# Mutating a nanobody against a Uma2 family endonuclease

The starting design is a 125-residue nanobody that sits against a strand of its target, a Uma2 family endonuclease from an unclassified Microcoleus. All structures and binding changes described here are computed predictions, with no laboratory measurement behind them.

Target sequence: MPYSANLKFRCVRPDSTVDFDRDVKVPNYARSGIQEVWLWDLEENCLEVYRQPTINGYTSIQKFERGQQISPLAFPDFVVSIDLILG

Starting nanobody: QVQLVESGGGSVQAGGSLRLSCAASGQTYRILAYGWFRQAPGKEREGVAALYSTIGYPYYADSVKGRFTVSLDNAKNTVYLQMNSLKPEDTALYYCAATTRGFSLNIPPGDFDYWGQGTQVTVSA

Co-folded model of the target and the binder:
């Protein structure tokens, strides 16, 4: 319910339009109070995880790579292997 | 571009089962998640189930949880909705959808950028 509504998953492709831009979409999510954003960067092949939204952006930004695991804030018992996301 | 074609709809008595299929074609490697939606006459389209395949998470609306199962055959690029213990209130036009841009975990229709034409499911008392 509320926790599900607060996770956004986005994919950033090298040829993506401005609506996948780190400088536009992610700051807007922070201003809107979205608690967690997972951003799959296809160029760097990593997952960026944004948490702790403020009017000025997210204050927690972590990169995850192969061999690591993460759980969404909304589902702490659901463990996702980064390898699954990155393929 | 992605194309989606649903099949498997039909008429069944309450308590019965149906399996819907959705064959995806085109740039299917770009798909991040699949969704199943339904719309009954005079009602708004509602999310039924989703498969967030990039993170390995199936999601179900409360009204169908325990009765419906979503799955994906990657080799065929086909997503399925197994519908068991069907009720008359499940009667609707069922749509398959896919997103290549991103998703939220509560099946908002606005996250999905490709849609099928729909397949009718009718459940008689």
């Amino acid at each position: 319910m509320p926790y599900s509504a607060n996770l956004k998953f986005r994919c950033v492709r090298p040829d993506s339009t401005v609506d996948f831009d780190r400088d536009v979409k992610v700051p807007n999510y922070a201003r809107s109070g979205i608690q967690e954003v997972w951003l799959w960067d296809l160029e760097e092949n990593c997952l960026e995880v944004y948490r702790q939204p403020t009017i000025n952006g997210y204050t927690s930004i972590q990169k995850f790579e192969r061999g690591q695991q993460i759980s969404p804030l909304a589902f702490p018992d659901f463990v996702v292997s980064i390898d699954l996301i990155l393929g | 571009q992605v194309q989606l074609v649903e099949s498997g709809g039909g008429s069944v008595q309450a308590g019965g089962s149906l399996r819907l299929s959705c064959a995806a074609s085109g740039q299917t490697y770009r798909i991040l998640a699949y969704g199943w939606f339904r719309q009954a006459p005079g009602k708004e389209r509602e999310g039924v189930a989703a498969l967030y395949s990039t993170i390995g998470y199936p999601y179900y609306a409360d009204s169908v949880k325990g009765r419906f199962t979503v799955s994906l055959d990657n080799a065929k690029n086909t997503v399925y909705l197994q519908m068991n213990s069907l009720k008359p209130e499940d009667t609707a036009l069922y749509y398959c959808a896919a997103t290549t841009r991103g998703f939220s975990l509560n099946i908002p229709p606005g996250d999905f950028d490709y849609w099928g034409q729909g397949t009718q499911v009718t459940v008689s008392a």

Residues are numbered sequentially along each chain, without an antibody numbering scheme. The binder's CDR3 loop pairs backbone to backbone with the strand, Arg101 with target Cys11 and Phe103 with target Phe9. Binder Leu32 in CDR1 and Ile55 and Tyr57 in CDR2 cover a hydrophobic surface that includes target Phe9, Trp38, Trp40, Phe75 and Phe78.

Every mutation is in the binder. Each mutant is built from the working design, meaning the best so far, and compared with it.

## 1. What happens with phenylalanine in place of Tyr57 and aspartate in place of Arg101?

The predicted effect is positive, and both mutations enter the working design. Phe57 rests against target Phe75 and Phe78 as tyrosine does, while Asp101 keeps the backbone hydrogen bond to target Cys11. These unchanged contacts do not explain the gain. Shedding a hydroxyl beside aromatic rings may help, as may reversing a positive charge near target Arg10 and Arg13, but neither mutation is tested alone.

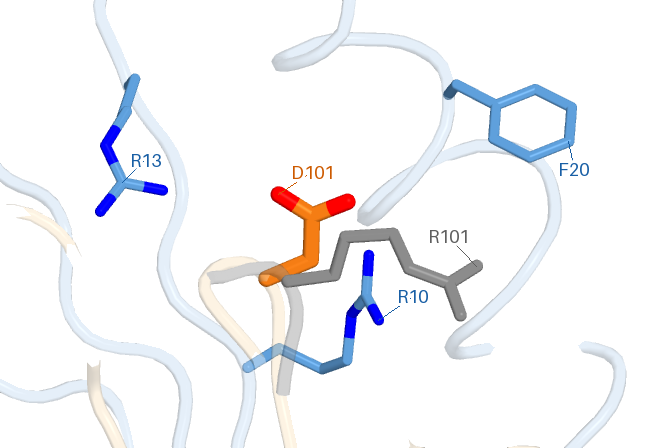
Aspartate (orange) in place of Arg101 (gray), with target Arg10, Arg13 and Phe20 in blue. Only one of the repeated predictions is pictured each time, with dashes for its possible hydrogen bonds; the text goes by what most predictions agree on, which may be fewer bonds.

## 2. How does the design fare with lysine in place of Gly56 and phenylalanine in place of Asp101?

This pair has a strongly negative predicted effect and is dropped. In the working design, Gly56 grazes target Phe78 and Leu84, and Asp101 bonds to the backbone of target Cys11. The mutant cannot be placed reliably, so its contacts are unknown. A long, charged lysine may be unwelcome beside those hydrophobic residues, though the ring at 101 could also be responsible.

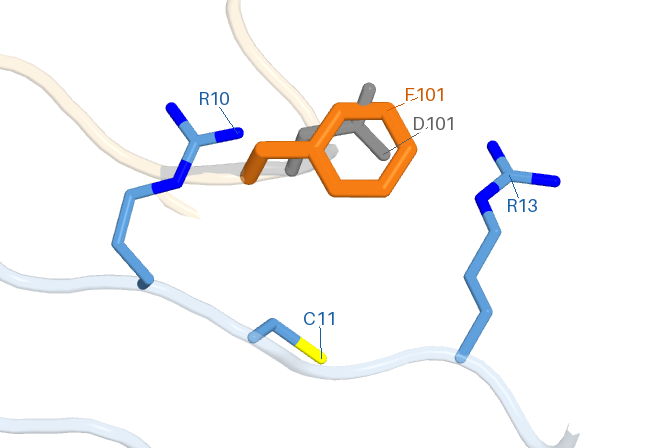
Phenylalanine in place of Asp101, with target Arg10, Cys11 and Arg13.

## 3. What about glutamine in place of Leu32, tyrosine in place of Phe57, histidine in place of Asp101 and tyrosine in place of Phe103?

The predicted effect is strongly negative, and the working design stays. Before mutation, Leu32 lies against target Phe9, Cys11 and Trp40, and Phe103 also meets Phe9; afterward, there is no dependable arrangement to inspect. Adding polar groups to this hydrophobic cluster is a plausible cost. Tyr57 only restores a starting residue, making it a less likely cause.

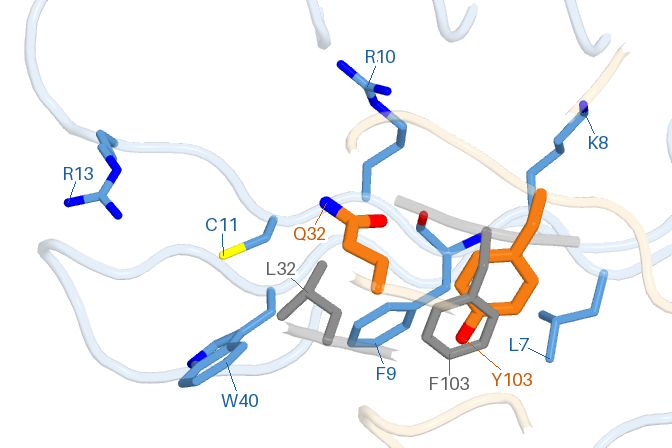
Glutamine in place of Leu32 and tyrosine in place of Phe103, with target residues including Phe9, Cys11 and Trp40.

## 4. What follows from aspartate in place of Arg30, leucine in place of Ile55, glutamine in place of Ser104 and tryptophan in place of Leu105?

Together they have a large negative predicted effect, and none is kept. In the working design, Arg30 meets target Arg13, Ser104 hydrogen-bonds to target Lys8, and Leu105 touches target Leu7 and Phe75. Ile55 nestles among target Phe9, Trp38, Val80 and Ile85. Different branching at 55 or extra bulk at 105 could spoil the fit, but the mutant's placement is too uncertain to tell.

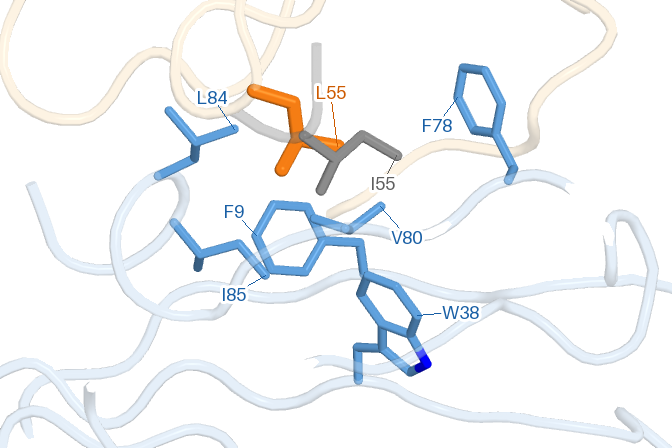
Leucine in place of Ile55, with target residues including Phe9, Trp38, Val80 and Ile85.

## 5. What comes of aspartate in place of Leu32, tryptophan in place of Ile55, tyrosine in place of Phe57 and proline in place of Gly102?

The predicted effect is sharply negative, leaving the working design as it is. No trustworthy model of this complex emerges, and several causes are possible. Aspartate puts a charge where Leu32 meets the target's aromatic rings, and tryptophan needs much more room than Ile55. Proline constrains the backbone where Gly102 skims target Phe9 and Arg10.

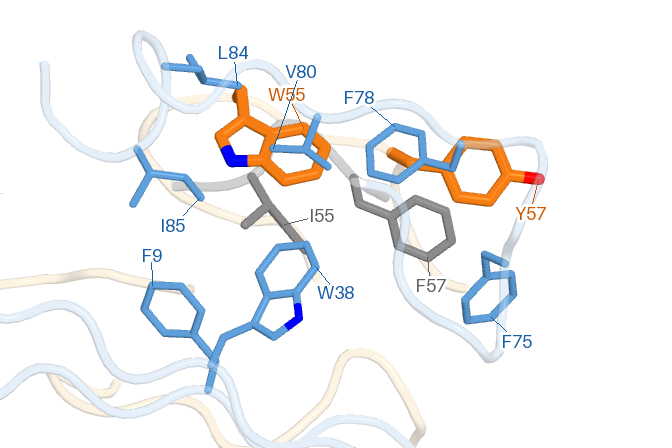
Tryptophan in place of Ile55 and tyrosine in place of Phe57, overlaid on the working design's pose, with target residues including Phe9, Trp38, Phe75 and Phe78.

## 6. What happens with glycine in place of Thr54, asparagine in place of Gly102, arginine in place of Ser104 and methionine in place of Leu105?

A strongly negative predicted effect rules this mutant out. Thr54 and Gly102 make only glancing contact beforehand, whereas Ser104 bonds to target Lys8 and Leu105 pairs with the backbone of target Leu7. Arginine might repel that lysine, and methionine might fit less neatly than leucine. With the mutant's position on the target unresolved, both ideas remain guesses.

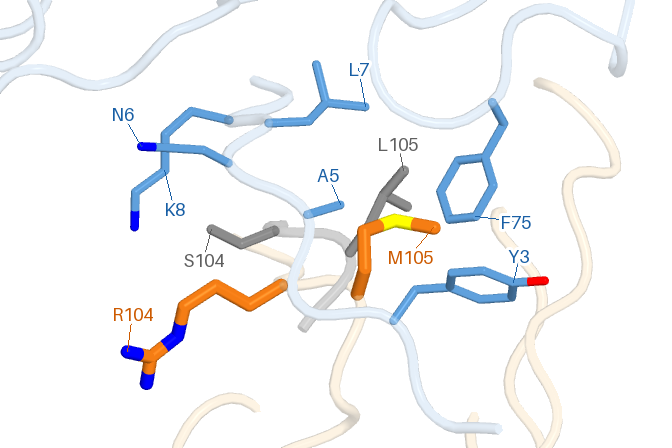
Methionine in place of Leu105 and arginine in place of Ser104, with target residues including Leu7, Lys8 and Phe75.

## 7. What about isoleucine in place of both Thr54 and Thr100, glutamate in place of Asp101 and serine in place of Gly102?

Here the predicted effect is positive, and all four mutations are carried forward. Where threonine only brushes the surface, Ile54 settles against target Phe9, Trp40 and Ile85. Ile100 retains the backbone hydrogen bond to target Arg13, and Glu101 adds a salt bridge to that arginine while staying paired with target Cys11. Ser102 turns glycine's faint contact with target Arg10 into packing and a hydrogen bond. Binder Tyr59 also reaches target Phe75.

The mutations appear to match hydrophobic groups to the aromatic surface and polar groups to the arginines, though no single one can take the credit.

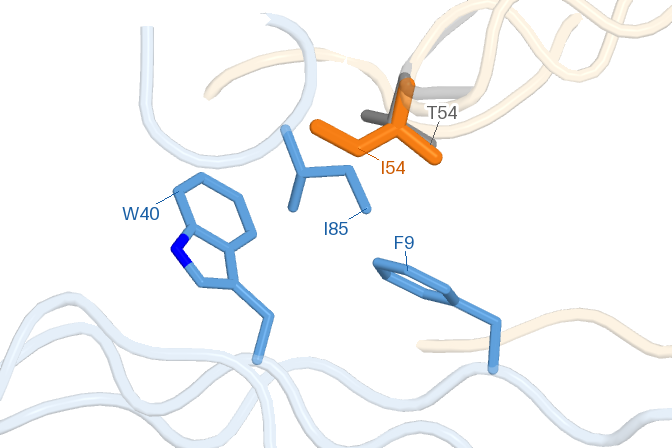
Isoleucine in place of Thr54, with target Phe9, Trp40 and Ile85.

## 8. What does proline in place of Ser102 do?

Its predicted effect is strongly negative, so serine stays. Ser102 hydrogen-bonds to target Arg10 and lies between two binder residues that pair with the target's strand. The mutant has no credible docked position. Proline removes the hydroxyl and restricts the backbone, which probably disturbs the pairing on either side.

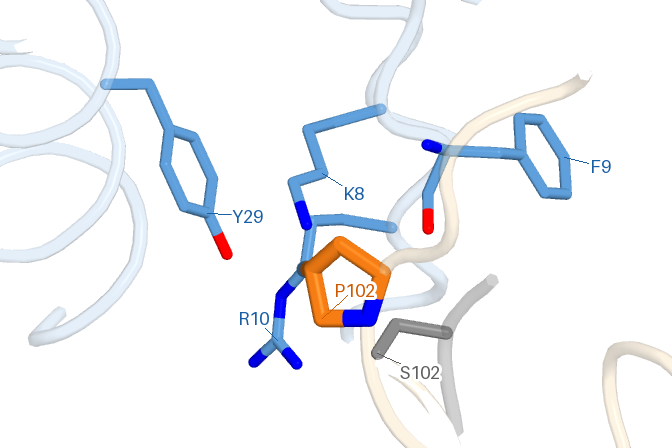
Proline in place of Ser102, with the target's Lys8, Phe9, Arg10 and Tyr29.

## 9. What follows from arginine in place of Tyr29, valine in place of Ile54, lysine in place of Ile100 and serine in place of Phe103?

The combination has a large negative predicted effect and is set aside. Binder Tyr29 and Ile100 both contact target Arg13, so positive charges there could be repelled. Valine and serine also shrink two side chains that cover target Phe9. Either problem could matter, but the new contacts cannot be modelled with confidence.

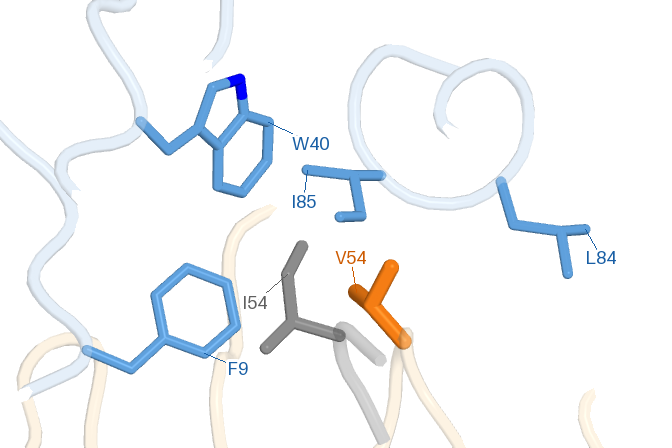
Valine in place of Ile54, with target Phe9, Trp40, Leu84 and Ile85.

## 10. How does the design fare with valine in place of Ser53 and tyrosine in place of Asn106?

The predicted effect is roughly neutral, and neither mutation is adopted. Position 53 has no consistent contact with the target as either serine or valine. Position 106 trades contact with target Tyr3 for Met1 and Pro2, perhaps an even exchange at the end of the target chain.

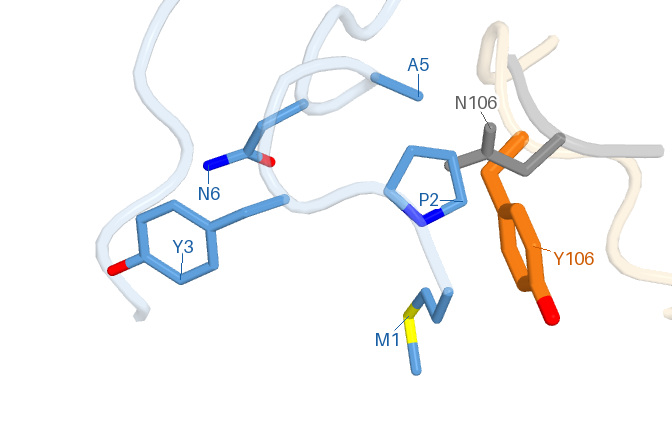
Tyrosine in place of Asn106, with target residues including Met1, Pro2 and Tyr3.

## 11. What comes of glutamate in place of Ile100?

This mutation has a negative predicted effect, so isoleucine remains. The backbone hydrogen bond to target Arg13 survives, but glutamate gains no salt bridge with it. Meanwhile, binder Arg30 ends up near that same arginine. Repulsion between the two may contribute, and an acid placed near a basic residue evidently need not pair with it.

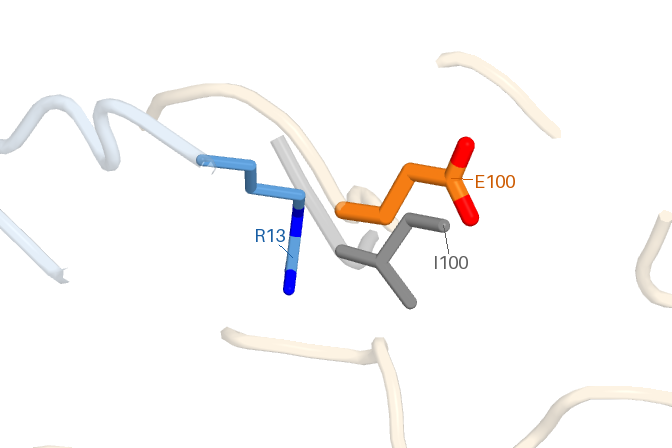
Glutamate in place of Ile100, with target Arg13.

## 12. What does serine in place of Pro108 do?

The predicted effect is positive, and Ser108 joins the working design. Neither residue makes lasting contact with the target, although binder Tyr29 now reaches target Leu42. The benefit is presumably indirect: removing proline may let the loops settle differently, but the contacts do not establish how.

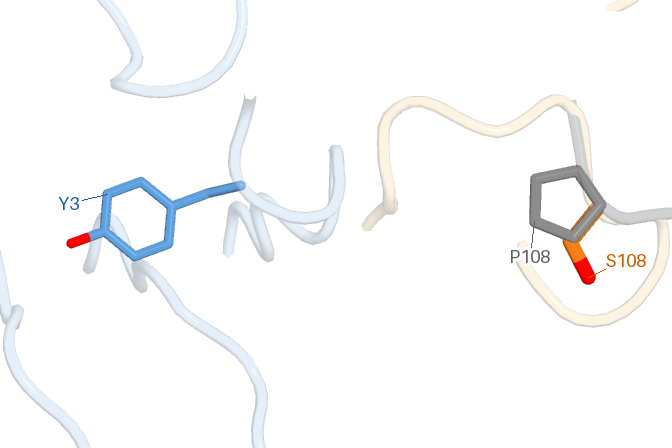
Serine in place of Pro108, with target Tyr3.

## 13. What happens with tryptophan in place of Leu32?

The mutant is rejected, its predicted effect being strongly negative. Tryptophan keeps leucine's contacts with target Phe9, Cys11 and Trp40 and adds target Arg10. However, binder Glu101 loses its backbone bond to target Cys11, and binder Tyr29 leaves target Leu42. The larger ring seems to wedge the partners apart, gaining local contact at the expense of strand pairing.

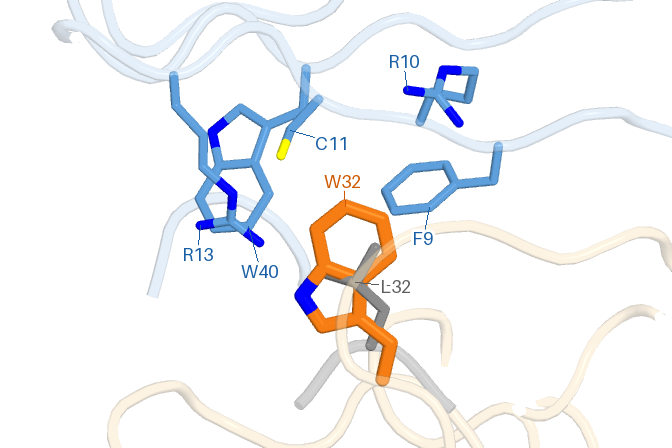
Tryptophan in place of Leu32, with target Phe9, Arg10, Cys11, Arg13 and Trp40.

## 14. What about lysine in place of Leu105?

For this mutant the predicted effect is steeply negative, and leucine is retained. Leu105 pairs with the backbone of target Leu7 while tucking against that residue and target Phe75. With lysine, no reliable binding arrangement appears, probably because a charged group suits this hydrophobic spot poorly.

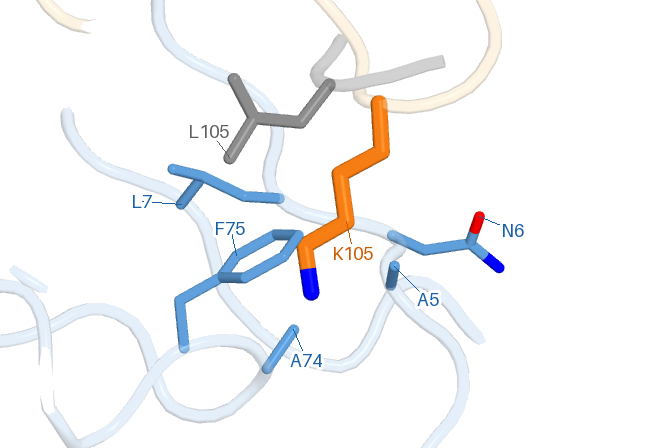
Lysine in place of Leu105, overlaid on the working design's pose, with target residues including Leu7, Ala74 and Phe75.

## 15. What follows from alanine in place of Gly56?

The predicted effect is about neutral, so the working design keeps glycine. Both residues only graze target Phe78 and Leu84. There appears to be room for a methyl group, but little for it to gain.

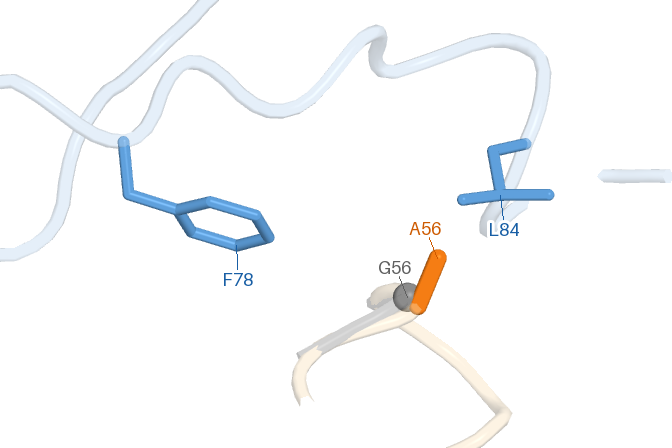
Alanine in place of Gly56, with target Phe78 and Leu84.

## 16. How does the design fare with leucine in place of Ser104?

Leucine has a negative predicted effect and is not kept. In the working design, Ser104 lightly touches target Leu7 and Lys8. Leucine sits more fully against Lys8, but binder Tyr29 loses target Arg13 and Leu42, and binder Arg30 loses a hydrogen bond to the backbone of target Leu84. The added bulk may shift the nanobody enough to loosen CDR1.

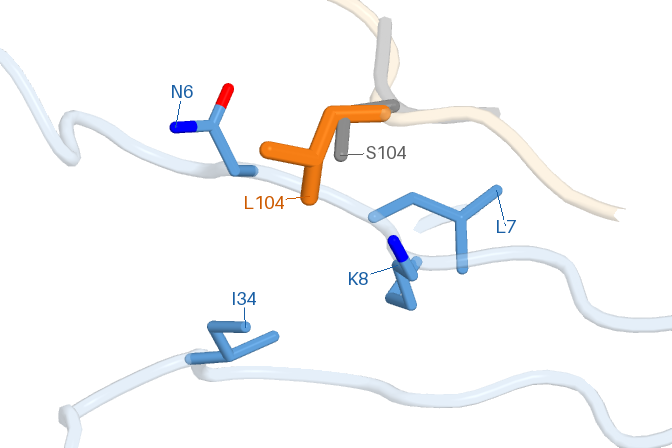
Leucine in place of Ser104, with target Asn6, Leu7, Lys8 and Ile34.

## The resulting design and what the target wants

Mutant 12 is the best overall, with predicted binding far better than the start. It carries Ile54, Phe57, Ile100, Glu101, Ser102 and Ser108.

Final nanobody: QVQLVESGGGSVQAGGSLRLSCAASGQTYRILAYGWFRQAPGKEREGVAALYSIIGFPYYADSVKGRFTVSLDNAKNTVYLQMNSLKPEDTALYYCAATIESFSLNISPGDFDYWGQGTQVTVSA

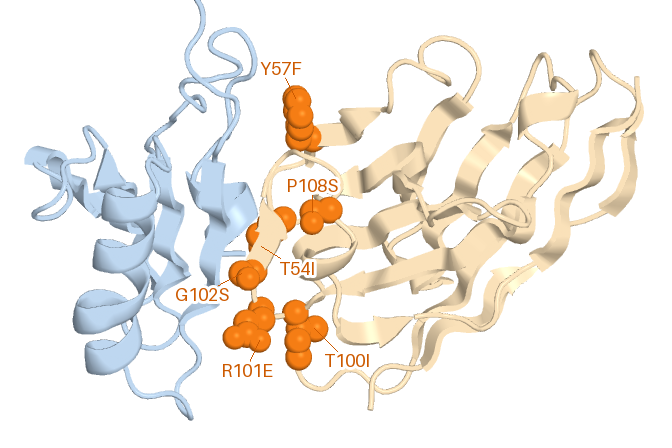
The whole final complex, with the target pale blue, the binder pale orange and side chains that differ from the start as orange spheres.

The predictions favor a CDR3 that pairs with the target's strand, joining binder positions 101, 103 and 105 to target Cys11, Phe9 and Leu7 through the backbone. Acidic or small polar side chains appear to suit the basic residues in between. In the final model, binder Glu101 forms its salt bridge with target Arg10, Ser102 hydrogen-bonds to the same arginine, and Asp111 pairs with target Lys8.

They also favor hydrophobic side chains of fitting size. Binder Leu32, Ile54, Ile55 and Phe103 surround target Phe9, while binder Phe57, Tyr59 and Leu105 cover target Phe75. Away from direct contact, serine is preferred to proline at 108.

The single mutants give the clearest predictions of what to avoid: tryptophan at 32, glutamate at 100, proline at 102, leucine at 104 and lysine at 105. A bigger side chain is disfavored when its new contact comes with a loss of strand pairing or of CDR1's hold on the target.